A binder for this site on a bacterial iron-containing alcohol dehydrogenase has a mixed surface to cover. Nonpolar alanine, leucine and proline side chains lie among charged residues and loops whose backbone offers hydrogen bonds, so burying the greasy parts also means accommodating their polar neighbours.

Target sequence: MRILTSLQPHRIVFGCGCLTDALEYIASLPEVRIHLVSSPSQRTTIASMQHILDEKGFNVTVDDTISAEPTQAAFANALNKARQANPTCIVGLGGGSPLDVAKLLAAFLHNDQEVEDTFGINLLQGRNCHLICIPTTAGTGSEVSPNAILLDETARLKKGVISPYLVPDATFIDPELTRSLPPQVTAFTGMDALTHCIEAYTNRFAHPLVDLYALEGIRLCATFLARAVANGNDIEAREGMARASLYGGLCLGPVNTAAVHALAYPLGGEFHVPHGLSNAVLLPAVFRFNCEASPDRHAAVALALGVQQHASVSETAQAGAKALAALSRLCGLDCDLRRYGVVSETVPRMAEMAMTVTRLLRNNPREVTHADAEKLYRESLNL

Starting minibinder: MDLSKEEFESYDDLYKGMRFALQAMASSDEEEAEKLLDQFFESVRKFAKKEGNKELYDLYSKN

The predicted pose of the binder on its target:
Amino acid sequence: MRILTSLQPHRIVFGCGCLTDALEYIASLPEVRIHLVSSPSQRTTIASMQHILDEKGFNVTVDDTISAEPTQAAFANALNKARQANPTCIVGLGGGSPLDVAKLLAAFLHNDQEVEDTFGINLLQGRNCHLICIPTTAGTGSEVSPNAILLDETARLKKGVISPYLVPDATFIDPELTRSLPPQVTAFTGMDALTHCIEAYTNRFAHPLVDLYALEGIRLCATFLARAVANGNDIEAREGMARASLYGGLCLGPVNTAAVHALAYPLGGEFHVPHGLSNAVLLPAVFRFNCEASPDRHAAVALALGVQQHASVSETAQAGAKALAALSRLCGLDCDLRRYGVVSETVPRMAEMAMTVTRLLRNNPREVTHADAEKLYRESLNL
Amino acid sequence: MDLSKEEFESYDDLYKGMRFALQAMASSDEEEAEKLLDQFFESVRKFAKKEGNKELYDLYSKN
């Protein structure tokens, strides 16, 4: 069994209403100056948090302008604001984008590195700022992961910073904060959480300690995702998806993702396809492609999705790909990406860009060549 | 359960239909699975309209 390192937040608090516990934790920090990083959709929650902390005598600054696709330029602007605020604690509140930005801000607050020099694994030099993450979506697992993703506009490709310094000191997961998410956002983020779990379980470097999180996350998504999409006020389904997101996030450090995510990055970078939609489109074809490399593991994924056992392991595994496509459809996802400008003529350059994502492609249980990448895009996109 | 004839009266009925559809389509041929999905989507749209849930209706109206 290979040596596994799993770095997690010192504190993970899970439960409906635990936003109150997050405020108490912040108030317990000595001499704290708080910089709250979020998006426009969270302004009501921000105002409530700010009011409570102001009444307790704490200094709170806010940057609630973080968009769904943060660029290097948007990060640079956010960093200038954070440095002017001179905080001792950065609190990320939101979906993956404001959380990723908050994680990077905490790492770069007192750091002279350029962000473009830190893309890759273990290139950050340190973090000298307390970091708290409070997710309002159930998807990216950014609230516990060592990953932060920015759009490189010049390369038209999403790029990741992977570092232990991006793991928060404390994470507060309050499923009540996800109730207001629109059905489509619920579906996108949930498919991302599912993909994290599947890619960890079928990974070339899969590990028994992570398999527990991965397999249960798959079961939770199969049970609760379509329910949460259909009724955002179904708190049991929201709690189930928040757990799946957490479990997927815990897989990202020790095992990480593979070919689905590698192929998704050009779709997001050039065509601005929502990340969860890209994953949902690519997942059945990549799963099918990978089945022969580890049939027993793919059959286990299929069973966790609710597939009945077939006569052979291989047949059970192949039915998993059908179940993934069906789940995307049950969540109301429209997998026709031509509306984003993704057409047959774009496939060769998408494949070329995907092949540069070597940190993820190396994790795939089956080698992906340029020709394989083109075939996978054409299969996924019906081109 | 015949999803083509389902008129969902509650979210609980919708949830049962979703689980049934997922399991049945994973065991069916691709053509039969597509028919089942289309029938289920029509039932979801009827339910969403009955509930006045525009976002849910719109989500299941793509195609």

All structures and changes in binding are predictions, not measurements. The binder has 63 residues, and every higher residue number below belongs to the target.

## Candidate 1: Y15R, A26G, L37P, K62R

The model suggests that these mutations leave affinity about where it was. Binder Arg15 loses the tyrosine's hydrogen bond to target Asp234 and puts positive charge beside Arg227, while Pro37 gives up target Leu330. New contacts, including a backbone hydrogen bond between Ser27 and target Lys322, may compensate. The starting design stays.

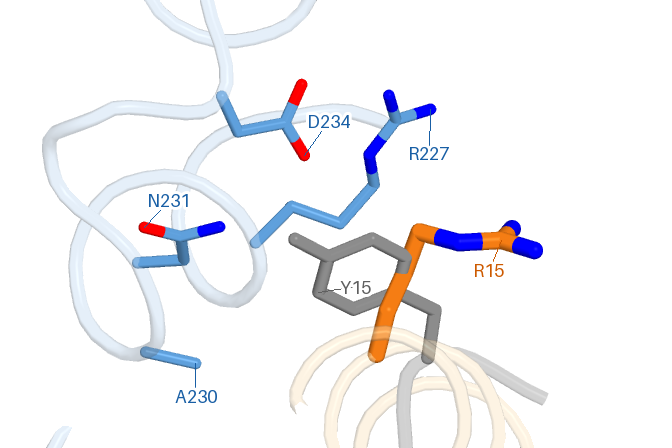
Y15R near target Arg227 and Asp234, with the old side chain gray, the new one orange and target residues blue. The close-ups each come from a single predicted structure, whose polar contacts are dashed; the text counts only contacts that most of the models share.

## Candidate 2: L59Y

Computed against the starting design, L59Y is strongly positive for binding. In the binder's fourth helix, Leu59 rests on target Pro183, Gln184 and Gly332. Tyrosine keeps these partners, reaches Val229 and Cys331, and hydrogen-bonds to the Cys331 backbone. Its polar-tipped ring probably suits this junction of helices and loop. The binder also shifts, bringing Ala21 onto target Leu330 and Met25 onto Leu305, while Tyr15 leaves Asp234. L59Y is carried forward.

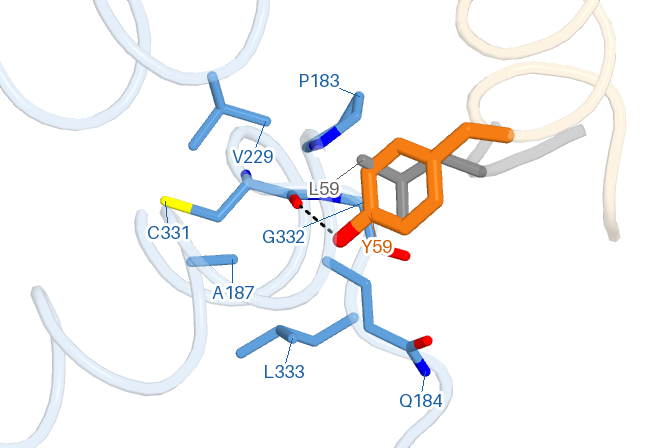
L59Y with target Pro183, Gln184, Val229, Cys331 and Gly332.

## Candidate 3: S10N

According to the prediction, the S10N variant binds about as well as the best design so far. Neither side chain makes lasting contact with the target from this first-helix position, which likely explains the indifference. Ser10 stays.

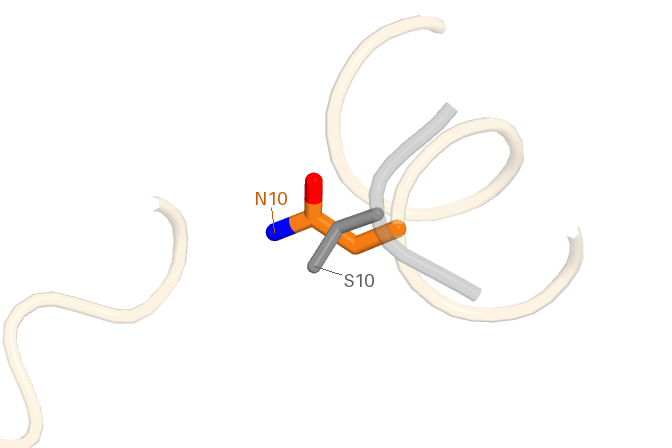
S10N, with no target residue near enough to draw.

## Candidate 4: Q23L, E32D, L56F, Y59L

The model suggests that this set leaves affinity far lower than before. Binder Leu23 gains target Gly306, Asp32 has no steady partner, and Phe56 trades Pro183 for Val229. Returning to Leu59 removes the hydrogen bond to target Cys331, a plausible cost, though the mutations' shares cannot be separated.

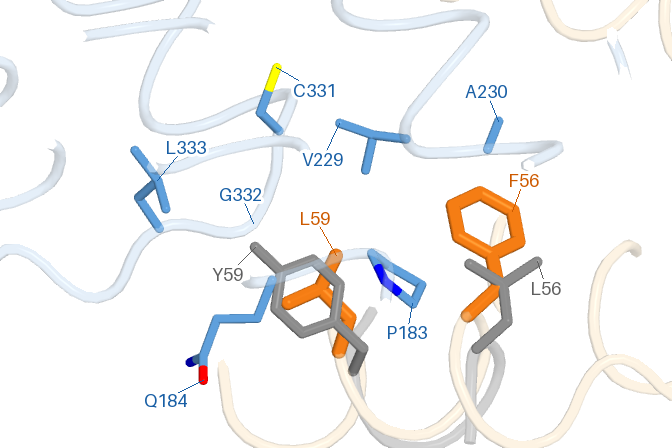
Y59L and L56F with target Pro183, Val229, Ala230 and Cys331.

## Candidate 5: L14K, E34R, F40Y, Y59R

The computed effect of these mutations is strongly negative for binding. The variant cannot be placed reliably, so only the old contacts offer clues. Binder Leu14 meets target Asn231, Phe40 covers Leu330, Tyr59 bonds to Cys331, and Glu34 forms a salt bridge with Arg329. Reversing that last charge could turn attraction into repulsion.

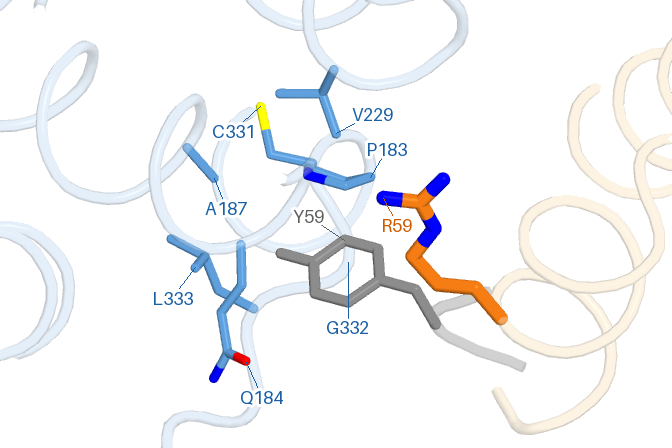
Y59R with target Pro183, Gln184, Val229 and Cys331.

## Candidate 6: A21L

The A21L variant is predicted to bind far worse than the best design so far. Ala21, in the binder's second helix, sets its methyl group against target Leu330. No dependable bound structure emerges with leucine, perhaps because the gap is too tight for it.

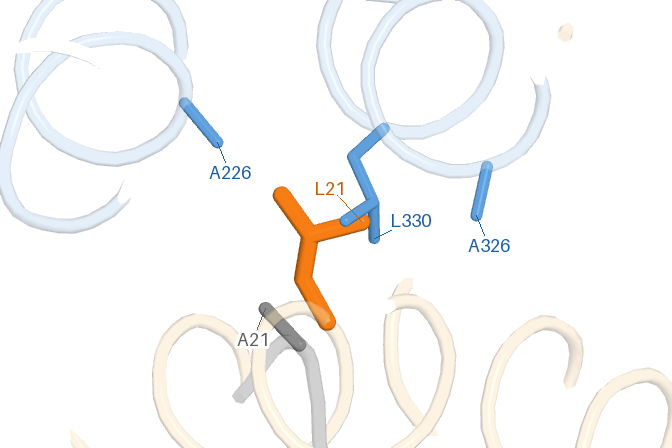
A21L laid onto the earlier design's pose, with target Ala226, Ala326 and Leu330.

## Candidate 7: M25F, E32D, Y59L, Y60F

The model suggests that these mutations lower affinity. Binder Met25 spreads over target Leu305, Ala323, Ala326, Leu327 and Leu330, whereas the stiffer Phe25 reaches only Lys322 and Ala326. Both tyrosine hydrogen bonds to the target backbone also disappear, while position 32 stays unengaged. Any of the losses could contribute.

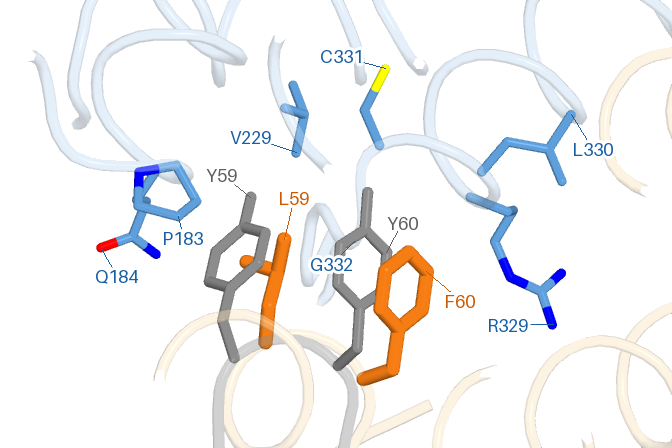
Y59L and Y60F with target Pro183, Leu330, Cys331 and Gly332.

## Candidate 8: Y11L

Computed against the best design so far, Y11L is negative for binding. Either residue in this binder loop only grazes target Asn231, so local contacts do not explain the result. The effect may be indirect, since Ala21 and Met25 lose packing, although Tyr15 regains target Arg227 and Asp234.

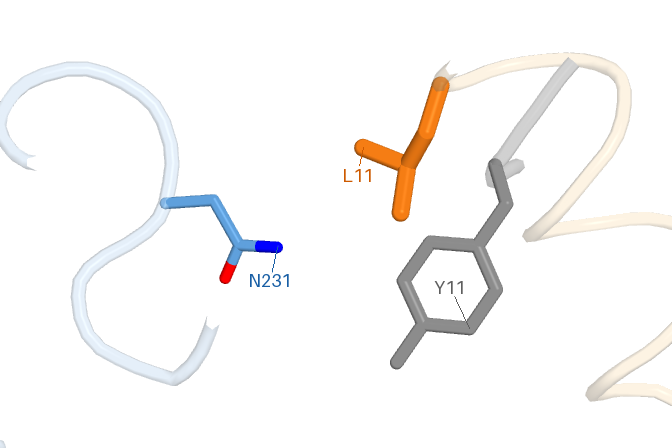
Y11L beside target Asn231.

## Candidate 9: L14S, A21V, M25H, Y59T

According to the prediction, this variant binds worse than the best design so far. Binder Val21 still meets target Leu330, but Ser14 lets go of Asn231, His25 misses the leucines that methionine covers, and Thr59 falls short of Val229 and Cys331. Reduced nonpolar burial and the missing hydrogen bond are likely causes.

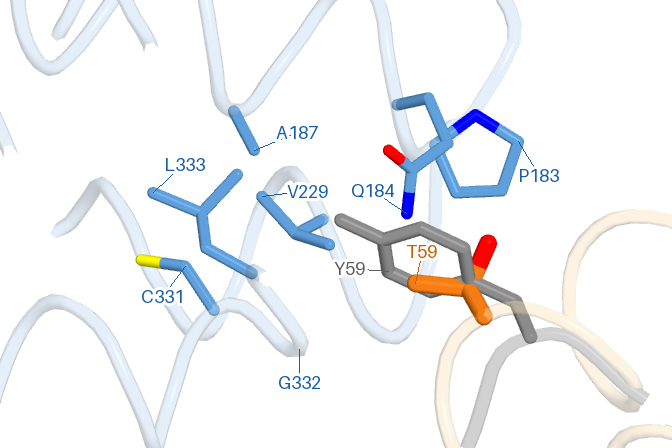
Y59T with target Pro183, Val229, Cys331 and Gly332.

## Candidate 10: L56W

The model suggests that L56W leaves affinity far lower than before. Leu56, in the binder's fourth helix, fits against target Pro183 and Ala230. The tryptophan variant has no trustworthy placement, and its double ring may be too bulky here.

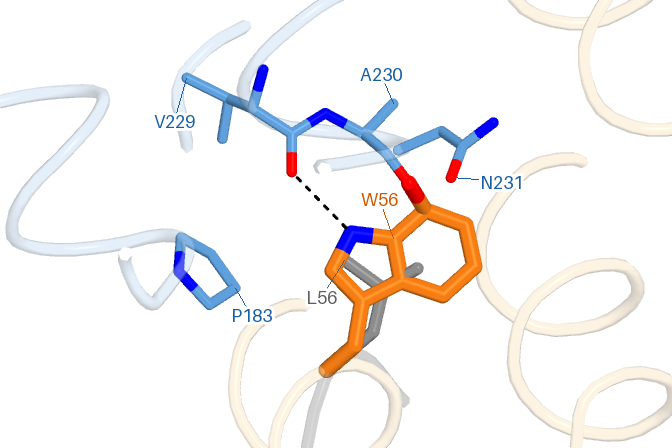
L56W with target Pro183, Val229, Ala230 and Asn231.

## Candidate 11: M18E, E34W, V44F, L56W

The computed outcome for this set is strongly negative for binding. How the variant sits is uncertain. It repeats L56W, which is damaging alone, enlarges binder Val44 beside target Ala230, and removes the acid that pairs with Arg329. The effect of replacing Met18, next to target Arg227, cannot be read separately.

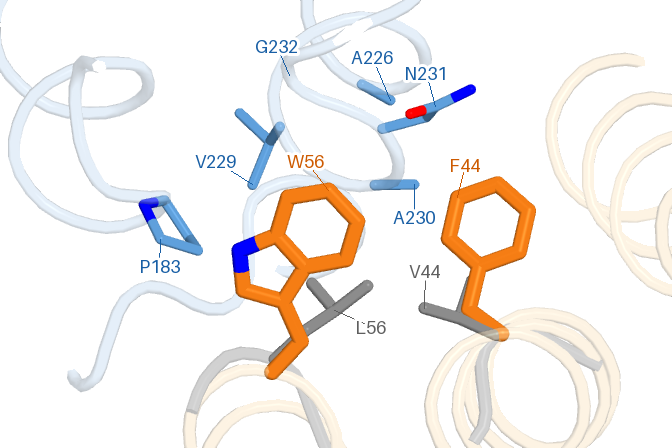
L56W and V44F laid onto the earlier design's pose, with target Pro183, Val229, Ala230 and Asn231.

## Candidate 12: F20Y, F41K, E42K, S43A

This variant is predicted to bind worse than the best design so far. Of these binder positions, only 41 steadily touches the target, with phenylalanine lying against Arg329. Lysine largely loses that contact and brings a like charge, though the other mutations might also matter through the binder's fold.

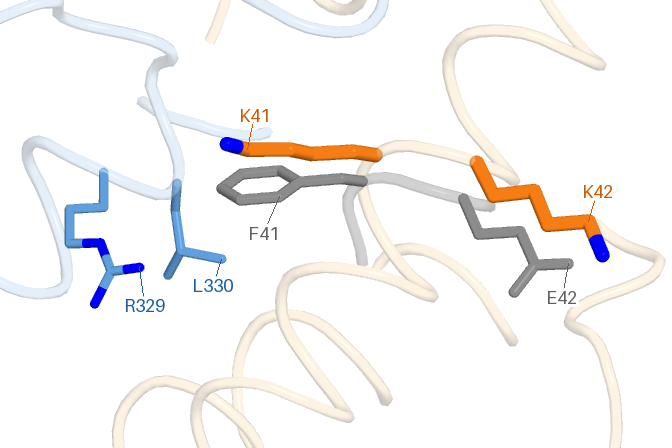
F41K and E42K with target Arg329 and Leu330.

## Candidate 13: A24I, M25F, E42K, Y59L

The model suggests that this combination leaves affinity lower than before. Binder Ile24 and Lys42 find no stable partner, Phe25 retains only target Ala326, and Leu59 again lacks the bond to Cys331. The resemblance to candidate 7 points to positions 25 and 59 without dividing the cost between them.

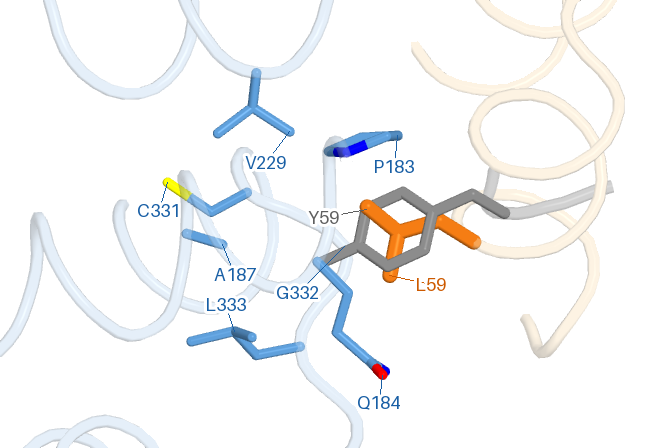
Y59L with target Pro183, Gln184, Cys331 and Gly332.

## Candidate 14: Y60F

Computed against the best design so far, Y60F is strongly negative for binding. Removing just the hydroxyl from this fourth-helix residue eliminates its hydrogen bond to the backbone of target Leu330. The ring keeps Val229 and Cys331 but loses Leu330 and Gly332, suggesting that the bond holds it in place. Candidate 7 includes Y60F yet suffers less, so the effects do not simply add.

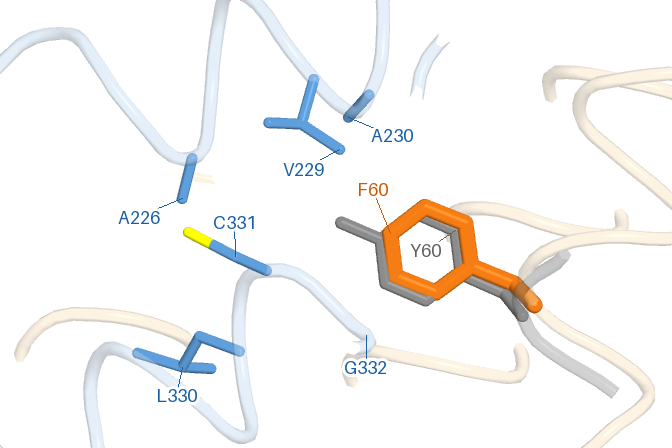
Y60F with target Val229, Leu330, Cys331 and Gly332.

## Candidate 15: M18R

According to the prediction, the M18R variant binds better than the best design so far. From the binder's second helix, arginine lies against target Arg227 as methionine does, and adds a salt bridge to Asp234. That pairing apparently outweighs repulsion between the arginines. M18R is carried forward.

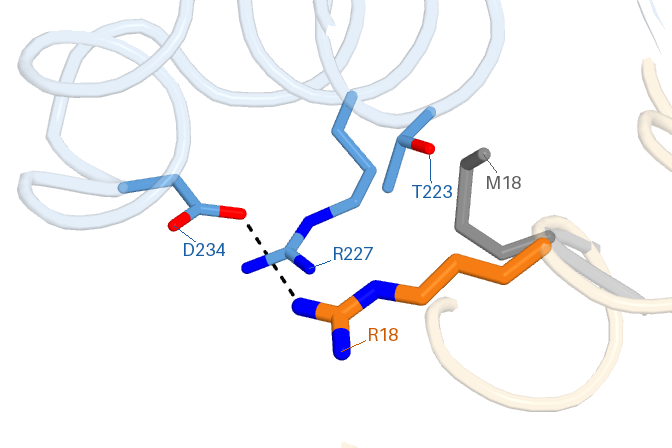
M18R with target Thr223, Arg227 and Asp234.

## Candidate 16: Y15E, A33I, L37V, F41K

The model suggests that these mutations leave affinity higher than before. In the binder's third helix, Ile33 newly brushes target Lys322, Ala326 and Arg329, Val37 preserves packing on Arg329 and Leu330, and Lys41 mostly withdraws from Arg329. Position 15 has no steady contact either way. These contacts do not clearly explain the gain, and F41K also appears in the weaker candidate 12. All four mutations are kept.

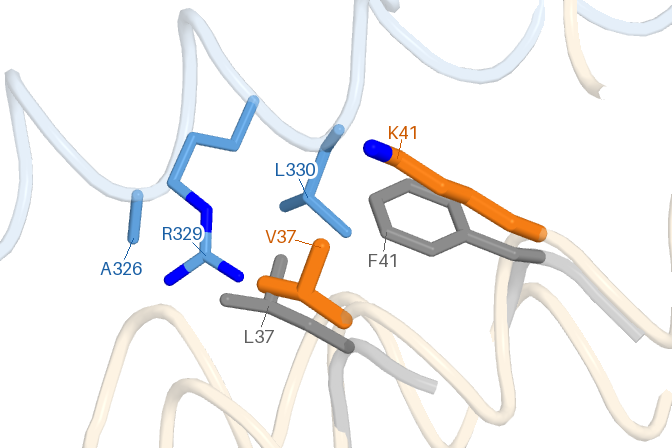
L37V and F41K with target Ala326, Arg329 and Leu330.

## Final design

Candidate 16 is the best overall, predicted to bind far better than the start. It carries Y15E, M18R, A33I, L37V, F41K and L59Y.

Final sequence: MDLSKEEFESYDDLEKGRRFALQAMASSDEEEIEKLVDQFKESVRKFAKKEGNKELYDYYSKN

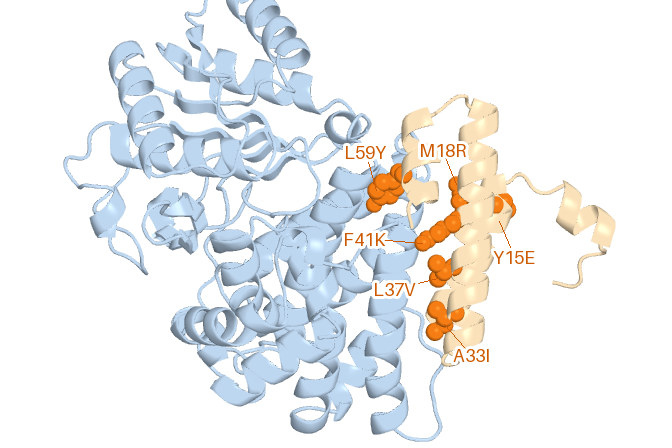
The final complex, with the target pale blue, the binder pale orange and side chains that differ from the start as orange spheres.

## What this target wants

The predictions favor tyrosines at binder positions 59 and 60, packing around target Val229 and Cys331 while hydrogen-bonding to the backbone from Leu330 to Gly332. They also favor arginine at 18, within reach of target Asp234.

The nonpolar interface is best served by a small alanine at 21 and leucine at 56. Flexible Met25 appears to suit the target's leucine and alanine patch, though it is only changed alongside other mutations. Binder Val37 and Phe40 complete the cover over target Leu330, and Tyr11 is worth keeping despite its slight contact.

The changes to avoid, on these predictions, are added bulk at 21 or 56, rigid rings at 25, and loss of the tyrosine at 59 or 60.